Target, a type II toxin-antitoxin system HicA family toxin from Acidobacteriota (possibly a single domain of it): MSQWPATKARLVKKALFSIGWKKLRQEGTSHMILQHPKHGLYVWAFHDSVEIGPRMMKRIADKTGLTPEDL

Starting binder, a 126-residue nanobody, numbered sequentially rather than by an antibody scheme: QVQLVESGGGLVQAGDSLRLSCAASGRTFILLAMAWFRQAPGKEREFVAAIILVLDRTYYADSVRGRFTISKDNAKNTVNLRMNSLKSEDTAIYYCAAVDAINPARISRLSAYDYWGQGTQVTVSS

A model of the two together, with the target as the first chain:
């Protein structure tokens, strides 16, 4: 699937963990730093209830290695 | 969403020191890495130095290692480049860059950075 659906942030976060991202550090209540052995570092700053639109989903995928099949 | 503004450039003599600053504003909490690149007349933009903010880990181009120091000032959301022992070959426009996701293996690539400042001129006369 080449199209990214609008997706709840909690589900995207769960998918990121499922493909090997791990929490490196929690930065207060606003965001956390994620780390992946292949993909590096990424800031996760979405509240779980936020719905992430298709354009932002593509940007996340490009930075994290997430694919539509991982959702 | 993030704006970067460079300052501190100018005309100096070979052997002098100069400090550049890059002030970040906007959603600055998302930034994981900041870097300096430079572009001399007739050349491609090249990597100078970078810092992974959350790790305090620094990286330098070979041409500046030992002479330049990148550092952060968390209180001001600012990254500085202290340039010592300046040479005429350091003459360039210096650009600040930043990004909210970084693979350290790609720290020196232009394509690793999403946010860019407008640049500040450094001219080193002999």

The target site comprised strand residues Leu24, Arg25, His31, Ile33, Gln35 and Leu41 to Val43, loop residues Lys38 to Gly40 and Ala45, and helical Arg59 and Lys63. The nanobody's CDR1 and CDR2 lay against the strands, while CDR3 paired with the target backbone at Leu41 and Val43 and reached the basic helix. All structures and outcomes here were computed by a prediction model, and none was tested experimentally. Each mutant was compared with its parent, the best design up to that point.

The CDR3 mutant p.Ala101Ile was predicted to bind worse than the starting design and was discarded. Ala101 had rested against target Tyr42 and Lys63, whereas the mutant could not be placed reliably. A branched side chain may have been too bulky for that gap.

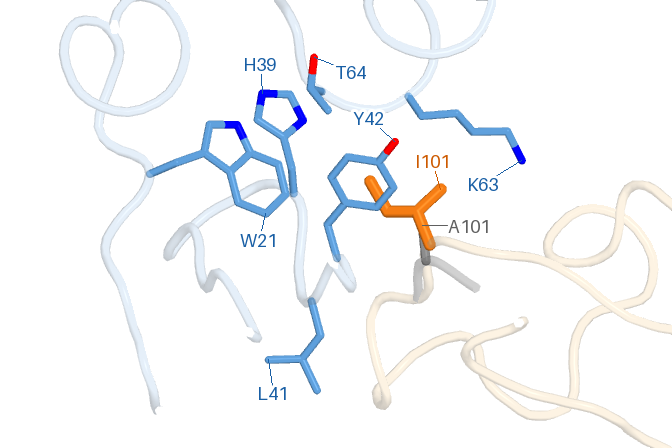
The p.Ala101Ile mutation near target Tyr42 and Lys63, with the old side chain gray, the new one orange and target residues blue. In every panel, a dashed line is a polar contact in that particular model; the discussion ignores those that don't recur across predictions.

With p.Leu32Met in CDR1, predicted affinity fell, and the parent was retained. Leu32 had contacted target Ile33, Leu41, Tyr42 and Val43. The methionine model was too uncertain to interpret, although the longer side chain may have fitted this largely hydrophobic patch poorly.

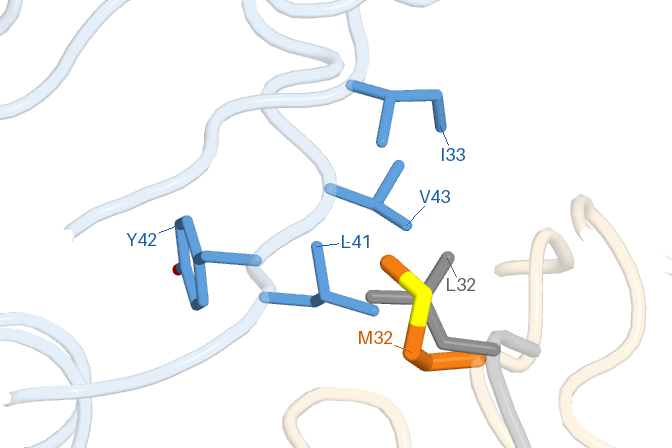
The p.Leu32Met mutation with target Ile33, Leu41, Tyr42 and Val43.

The double mutant p.Leu32Phe/p.Leu55Arg scored far below the parent and was dropped. No dependable complex emerged. Phenylalanine added bulk at the same patch, and arginine put a charge where CDR2 Leu55 had met the hydrophobic target Leu41. Either could have been responsible.

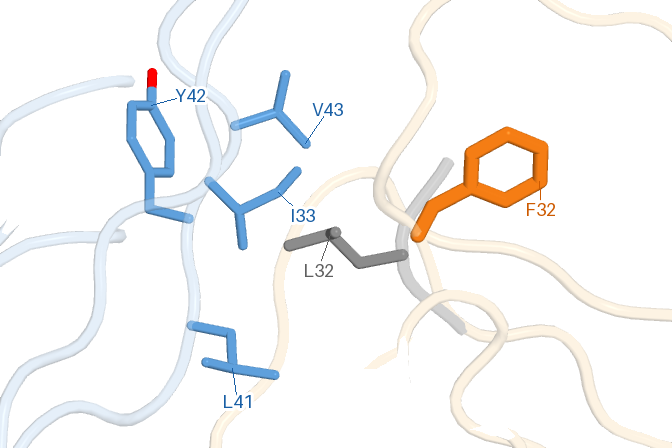
The p.Leu32Phe mutation, laid onto the parent's pose, with target Ile33, Leu41, Tyr42 and Val43.

Predicted binding was essentially unchanged by p.Ile102Val in CDR3, so isoleucine stayed. Valine preserved both the main-chain hydrogen bond and the packing with target Leu41, suggesting that the extra methyl group of isoleucine contributed little.

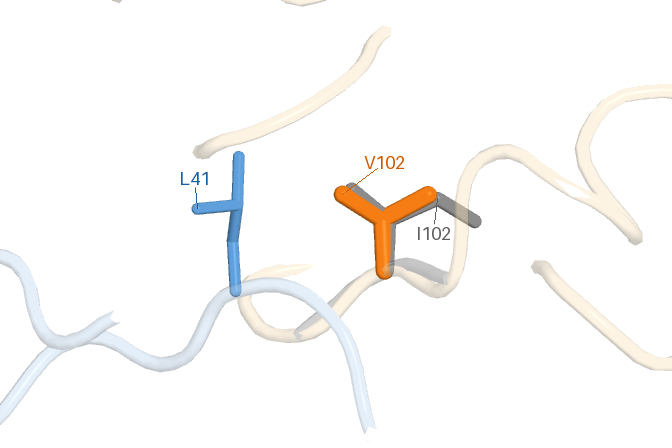
The p.Ile102Val mutation beside target Leu41.

The CDR1 mutant p.Phe29Tyr scored level with the parent and was not adopted. Phe29 had leaned on target His31, which tyrosine only grazed. Loosening this contact apparently cost little.

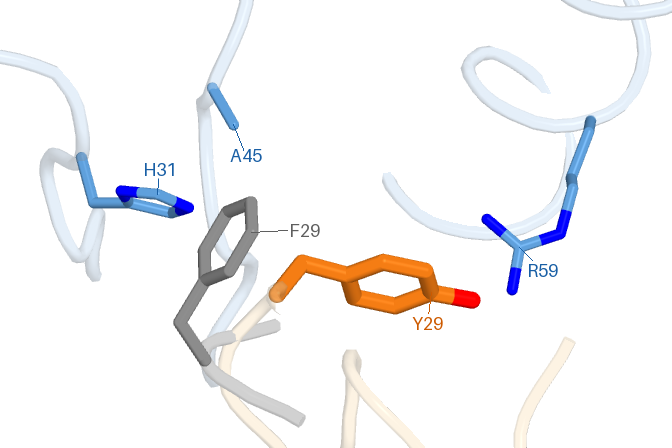
The p.Phe29Tyr mutation with target His31, Ala45 and Arg59.

Predicted affinity rose with p.Leu32Ala, which became the parent. Alanine gave up the leucine's contacts with target Ile33, Leu41 and Tyr42 and only brushed Val43. Binder Ile102 also stopped packing against target Leu41. The contacts alone did not explain the gain, but together with the methionine result it suggested that larger side chains crowded this position.

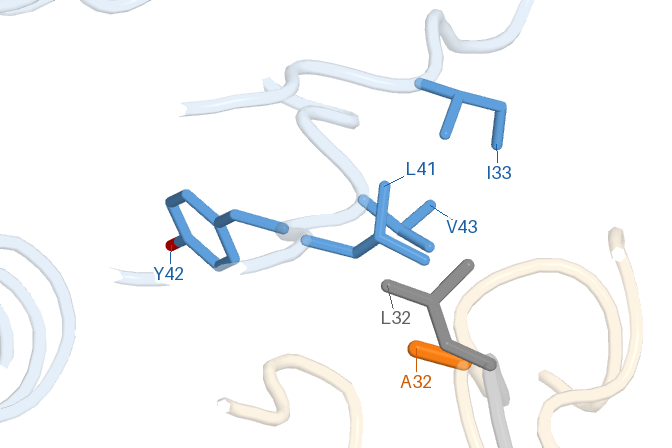
The p.Leu32Ala mutation with target Ile33, Leu41, Tyr42 and Val43.

The mutant p.Leu55Phe/p.Ala101Gly was predicted to bind better, and both mutations were carried forward. Phe55 kept the contact with target Leu41 and extended to Leu24, which binder Val54 now also reached. Gly101 made only marginal contact with target Leu41, Tyr42 and Lys63. The ring may have covered more hydrophobic surface, and glycine may have let CDR3 settle more easily, but their contributions could not be separated.

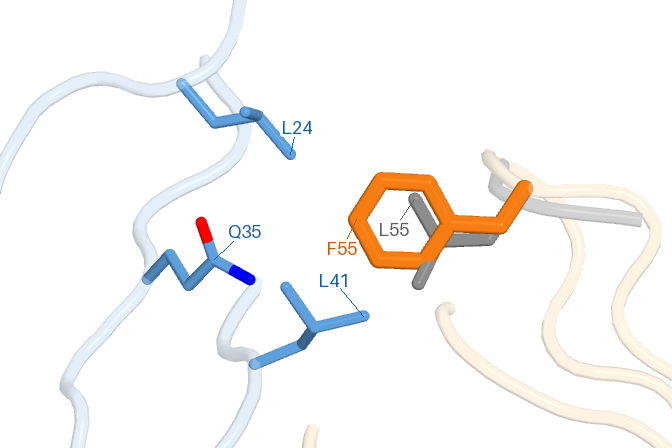
The p.Leu55Phe mutation with target Leu24, Gln35 and Leu41.

For p.Ile30Ser/p.Asn103Asp, predicted binding was weaker, and neither mutation was kept. CDR1 position 30 skimmed target Val43 and Ala45 both before and after. In CDR3, Asn103 had hydrogen-bonded to the backbone of target Lys38 and packed against His39, whereas aspartate, which lacks the amide donor, made only glancing contact with that loop. The binder's Phe29, Val54 and Asp100 also lost interactions with target His31, Leu24 and Arg59, respectively, although Val54 gained a backbone hydrogen bond with Arg25 and Val99 met Lys63. Loss of the amide was a plausible cause but was not isolated.

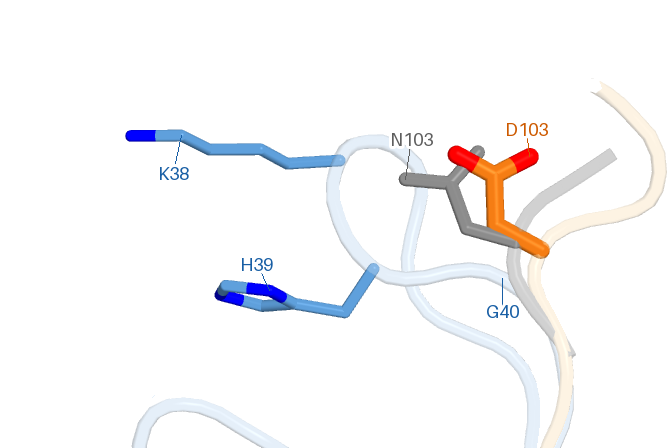
The p.Asn103Asp mutation with target Lys38, His39 and Gly40.

The CDR3 mutant p.Asp100Asn scored above the parent and replaced it. Asp100 had formed a salt bridge with target Arg59 and touched Lys63. Asparagine gave these up, kept the main-chain bond to Val43, and both hydrogen-bonded to and packed against Tyr42. A neutral amide may have suited this position because it is less costly to shield from water than a carboxylate.

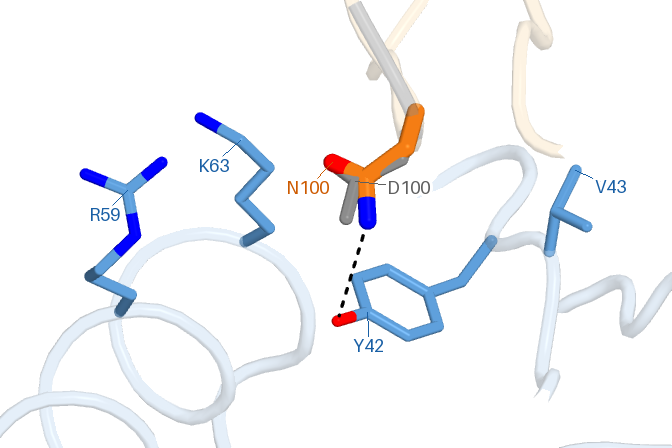
The p.Asp100Asn mutation with target Tyr42, Val43, Arg59 and Lys63.

Introducing p.Ile102Met made no appreciable difference to predicted affinity, and the parent stood. Both residues bonded to target Leu41 through the main chain. As with valine, the backbone seemed to matter more than the shape of the side chain.

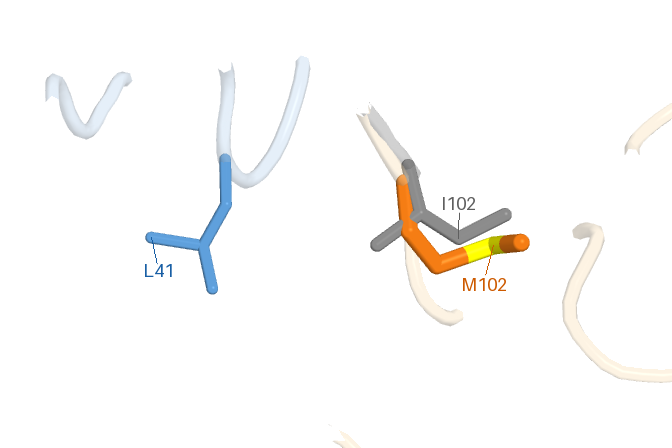
The p.Ile102Met mutation beside target Leu41.

With p.Ala32Pro/p.Gly101Asn, predicted affinity fell sharply, and the pair was rejected. The parent's small residues had lain lightly against target Val43 (Ala32) and Leu41, Tyr42 and Lys63 (Gly101); the mutant's position was uncertain. Proline may have distorted CDR1, or asparagine may have crowded position 101, as suspected for isoleucine.

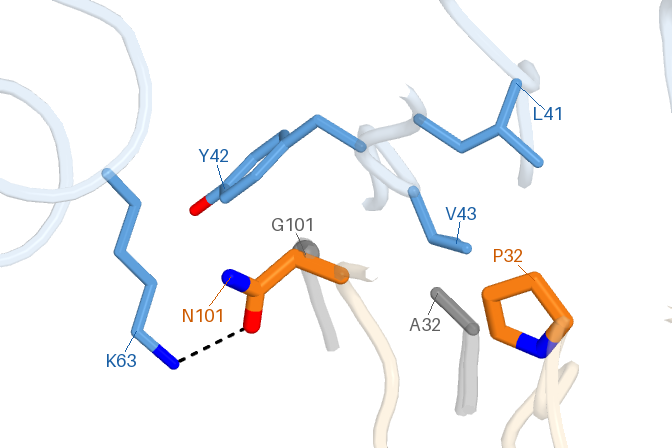
The p.Ala32Pro/p.Gly101Asn mutations with target Leu41, Tyr42, Val43 and Lys63.

The mutant p.Asn100Tyr was predicted to bind worse, so asparagine remained. Tyrosine retained the packing against target Tyr42 and the main-chain bond to Val43, but not the hydrogen bond to Tyr42. Binder Ile30 and Val54 gained interactions with target His31 and Arg25, respectively, while Val54 left Leu24 and binder Asp114 lost its salt bridge to Arg59. The larger ring probably shifted the interface at the expense of these polar links.

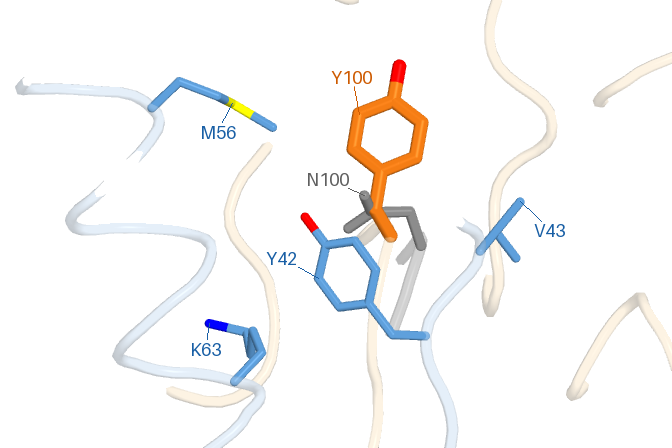
The p.Asn100Tyr mutation with target Tyr42, Val43, Met56 and Lys63.

Predicted binding was also weaker for p.Asp114Asn in CDR3, which was discarded. Asp114 had formed salt bridges with target Arg59 and Lys63. Asparagine scarcely reached Lys63, and a new backbone hydrogen bond between binder Ala112 and that lysine did not compensate. Unlike position 100, this position appeared to need its negative charge.

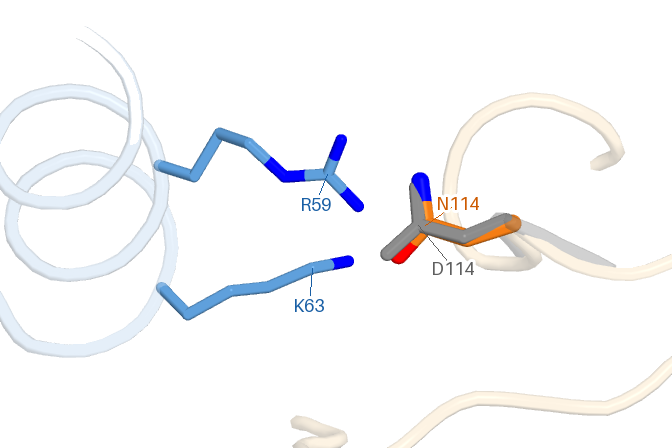
The p.Asp114Asn mutation with target Arg59 and Lys63.

The CDR2 mutant p.Val54Leu/p.Phe55Leu scored below the parent and was set aside. Leu54 still contacted target Ile33, and Leu55 still contacted Leu41, but both positions lost Leu24. Poorer coverage of this hydrophobic residue was a likely explanation, though neither mutation could be singled out.

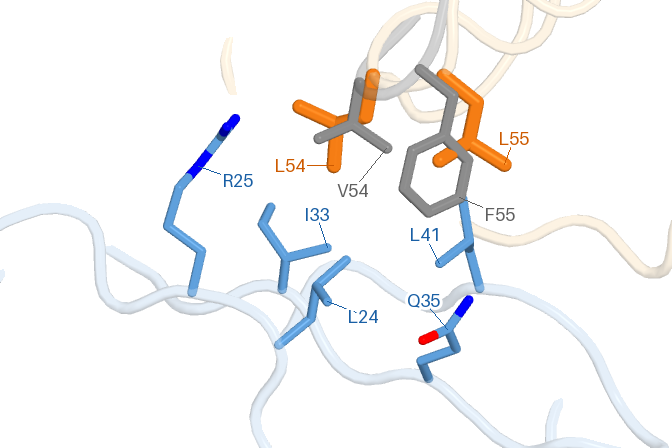
The p.Val54Leu/p.Phe55Leu mutations with target Leu24, Ile33 and Leu41.

The mutation p.Val99Gln in CDR3 gave much weaker predicted binding and was not retained. Val99 had packed against target Lys63, whereas the glutamine mutant yielded no trustworthy arrangement. The longer, polar side chain may have disturbed that packing or the conformation of CDR3 itself.

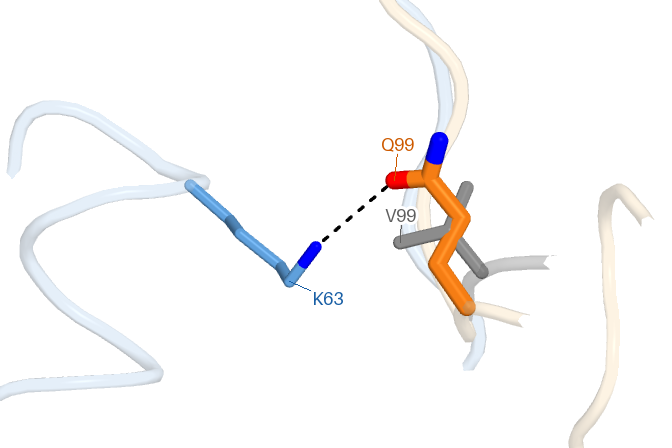
The p.Val99Gln mutation beside target Lys63.

Predicted affinity held steady with p.Val54Ile, and valine was kept. Isoleucine maintained the contact with target Ile33 and exchanged Leu24 for Arg25. Position 54 therefore seemed not to require Leu24, which pointed tentatively to the loss of Phe55 as the costlier part of the earlier CDR2 pair.

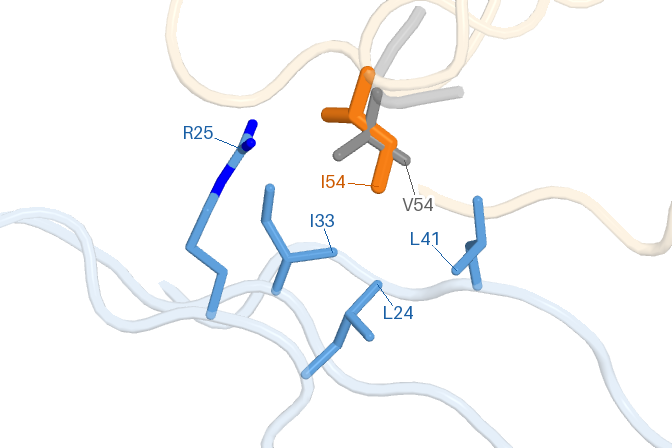
The p.Val54Ile mutation with target Leu24, Arg25 and Ile33.

Retested in the current parent, p.Phe29Tyr was predicted to bind about as well and was not adopted. Tyrosine kept the phenylalanine's contact with target His31 and added Ala45, while binder Val54 lost Leu24. The hydroxyl group offered no evident benefit in either background.

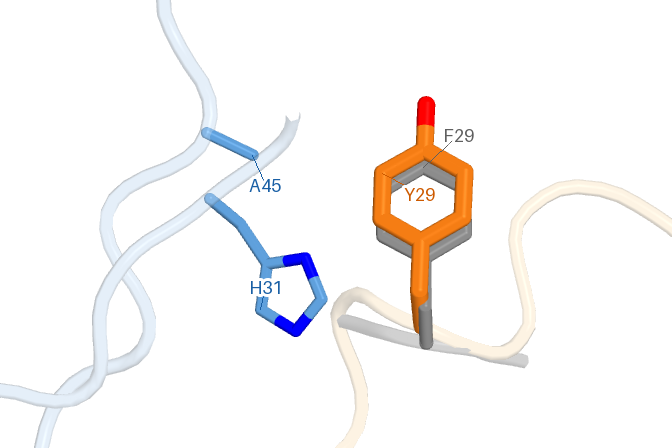
The p.Phe29Tyr mutation with target His31 and Ala45.

The best design, p.Leu32Ala/p.Leu55Phe/p.Asp100Asn/p.Ala101Gly, had a confidently modelled interface and was predicted to bind far better than the starting nanobody. Its sequence was: QVQLVESGGGLVQAGDSLRLSCAASGRTFILAAMAWFRQAPGKEREFVAAIILVFDRTYYADSVRGRFTISKDNAKNTVNLRMNSLKSEDTAIYYCAAVNGINPARISRLSAYDYWGQGTQVTVSS

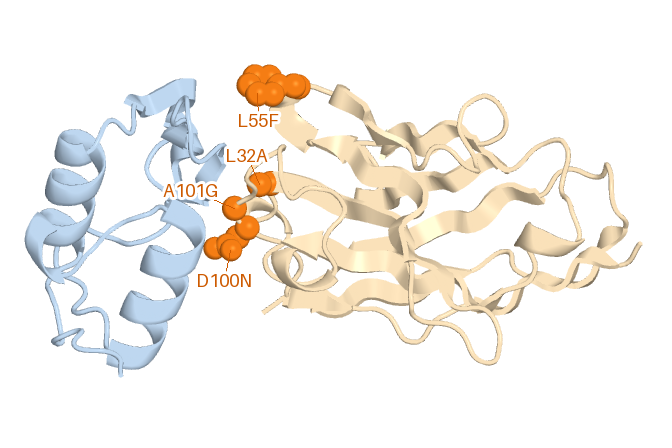
The final complex, with the target pale blue, the binder pale orange and side chains that differ from the start as orange spheres.

Overall, the predictions favored a binder whose CDR3 paired its backbone with target Leu41 and Val43 through positions 102 and 100. The preferred side chains were a neutral amide at 100 for target Tyr42, a carboxylate at 114 for Arg59 and Lys63, and a compact hydrophobic residue at 99 against Lys63. An amide at 103 for the Lys38 backbone and phenylalanine at 55 across Leu24 and Leu41 also appeared favorable, although neither was tested alone. Positions 32 and 101 did best with small residues. There was latitude at 29 (phenylalanine or tyrosine, facing target His31), 54 (valine or isoleucine, facing Ile33) and 102 (isoleucine, valine or methionine). The predictions argued against bulk at 32, 100 or 101, glutamine at 99 and removal of the charge at 114, and, on the weaker evidence of double mutants, against proline at 32, arginine at 55 and aspartate at 103.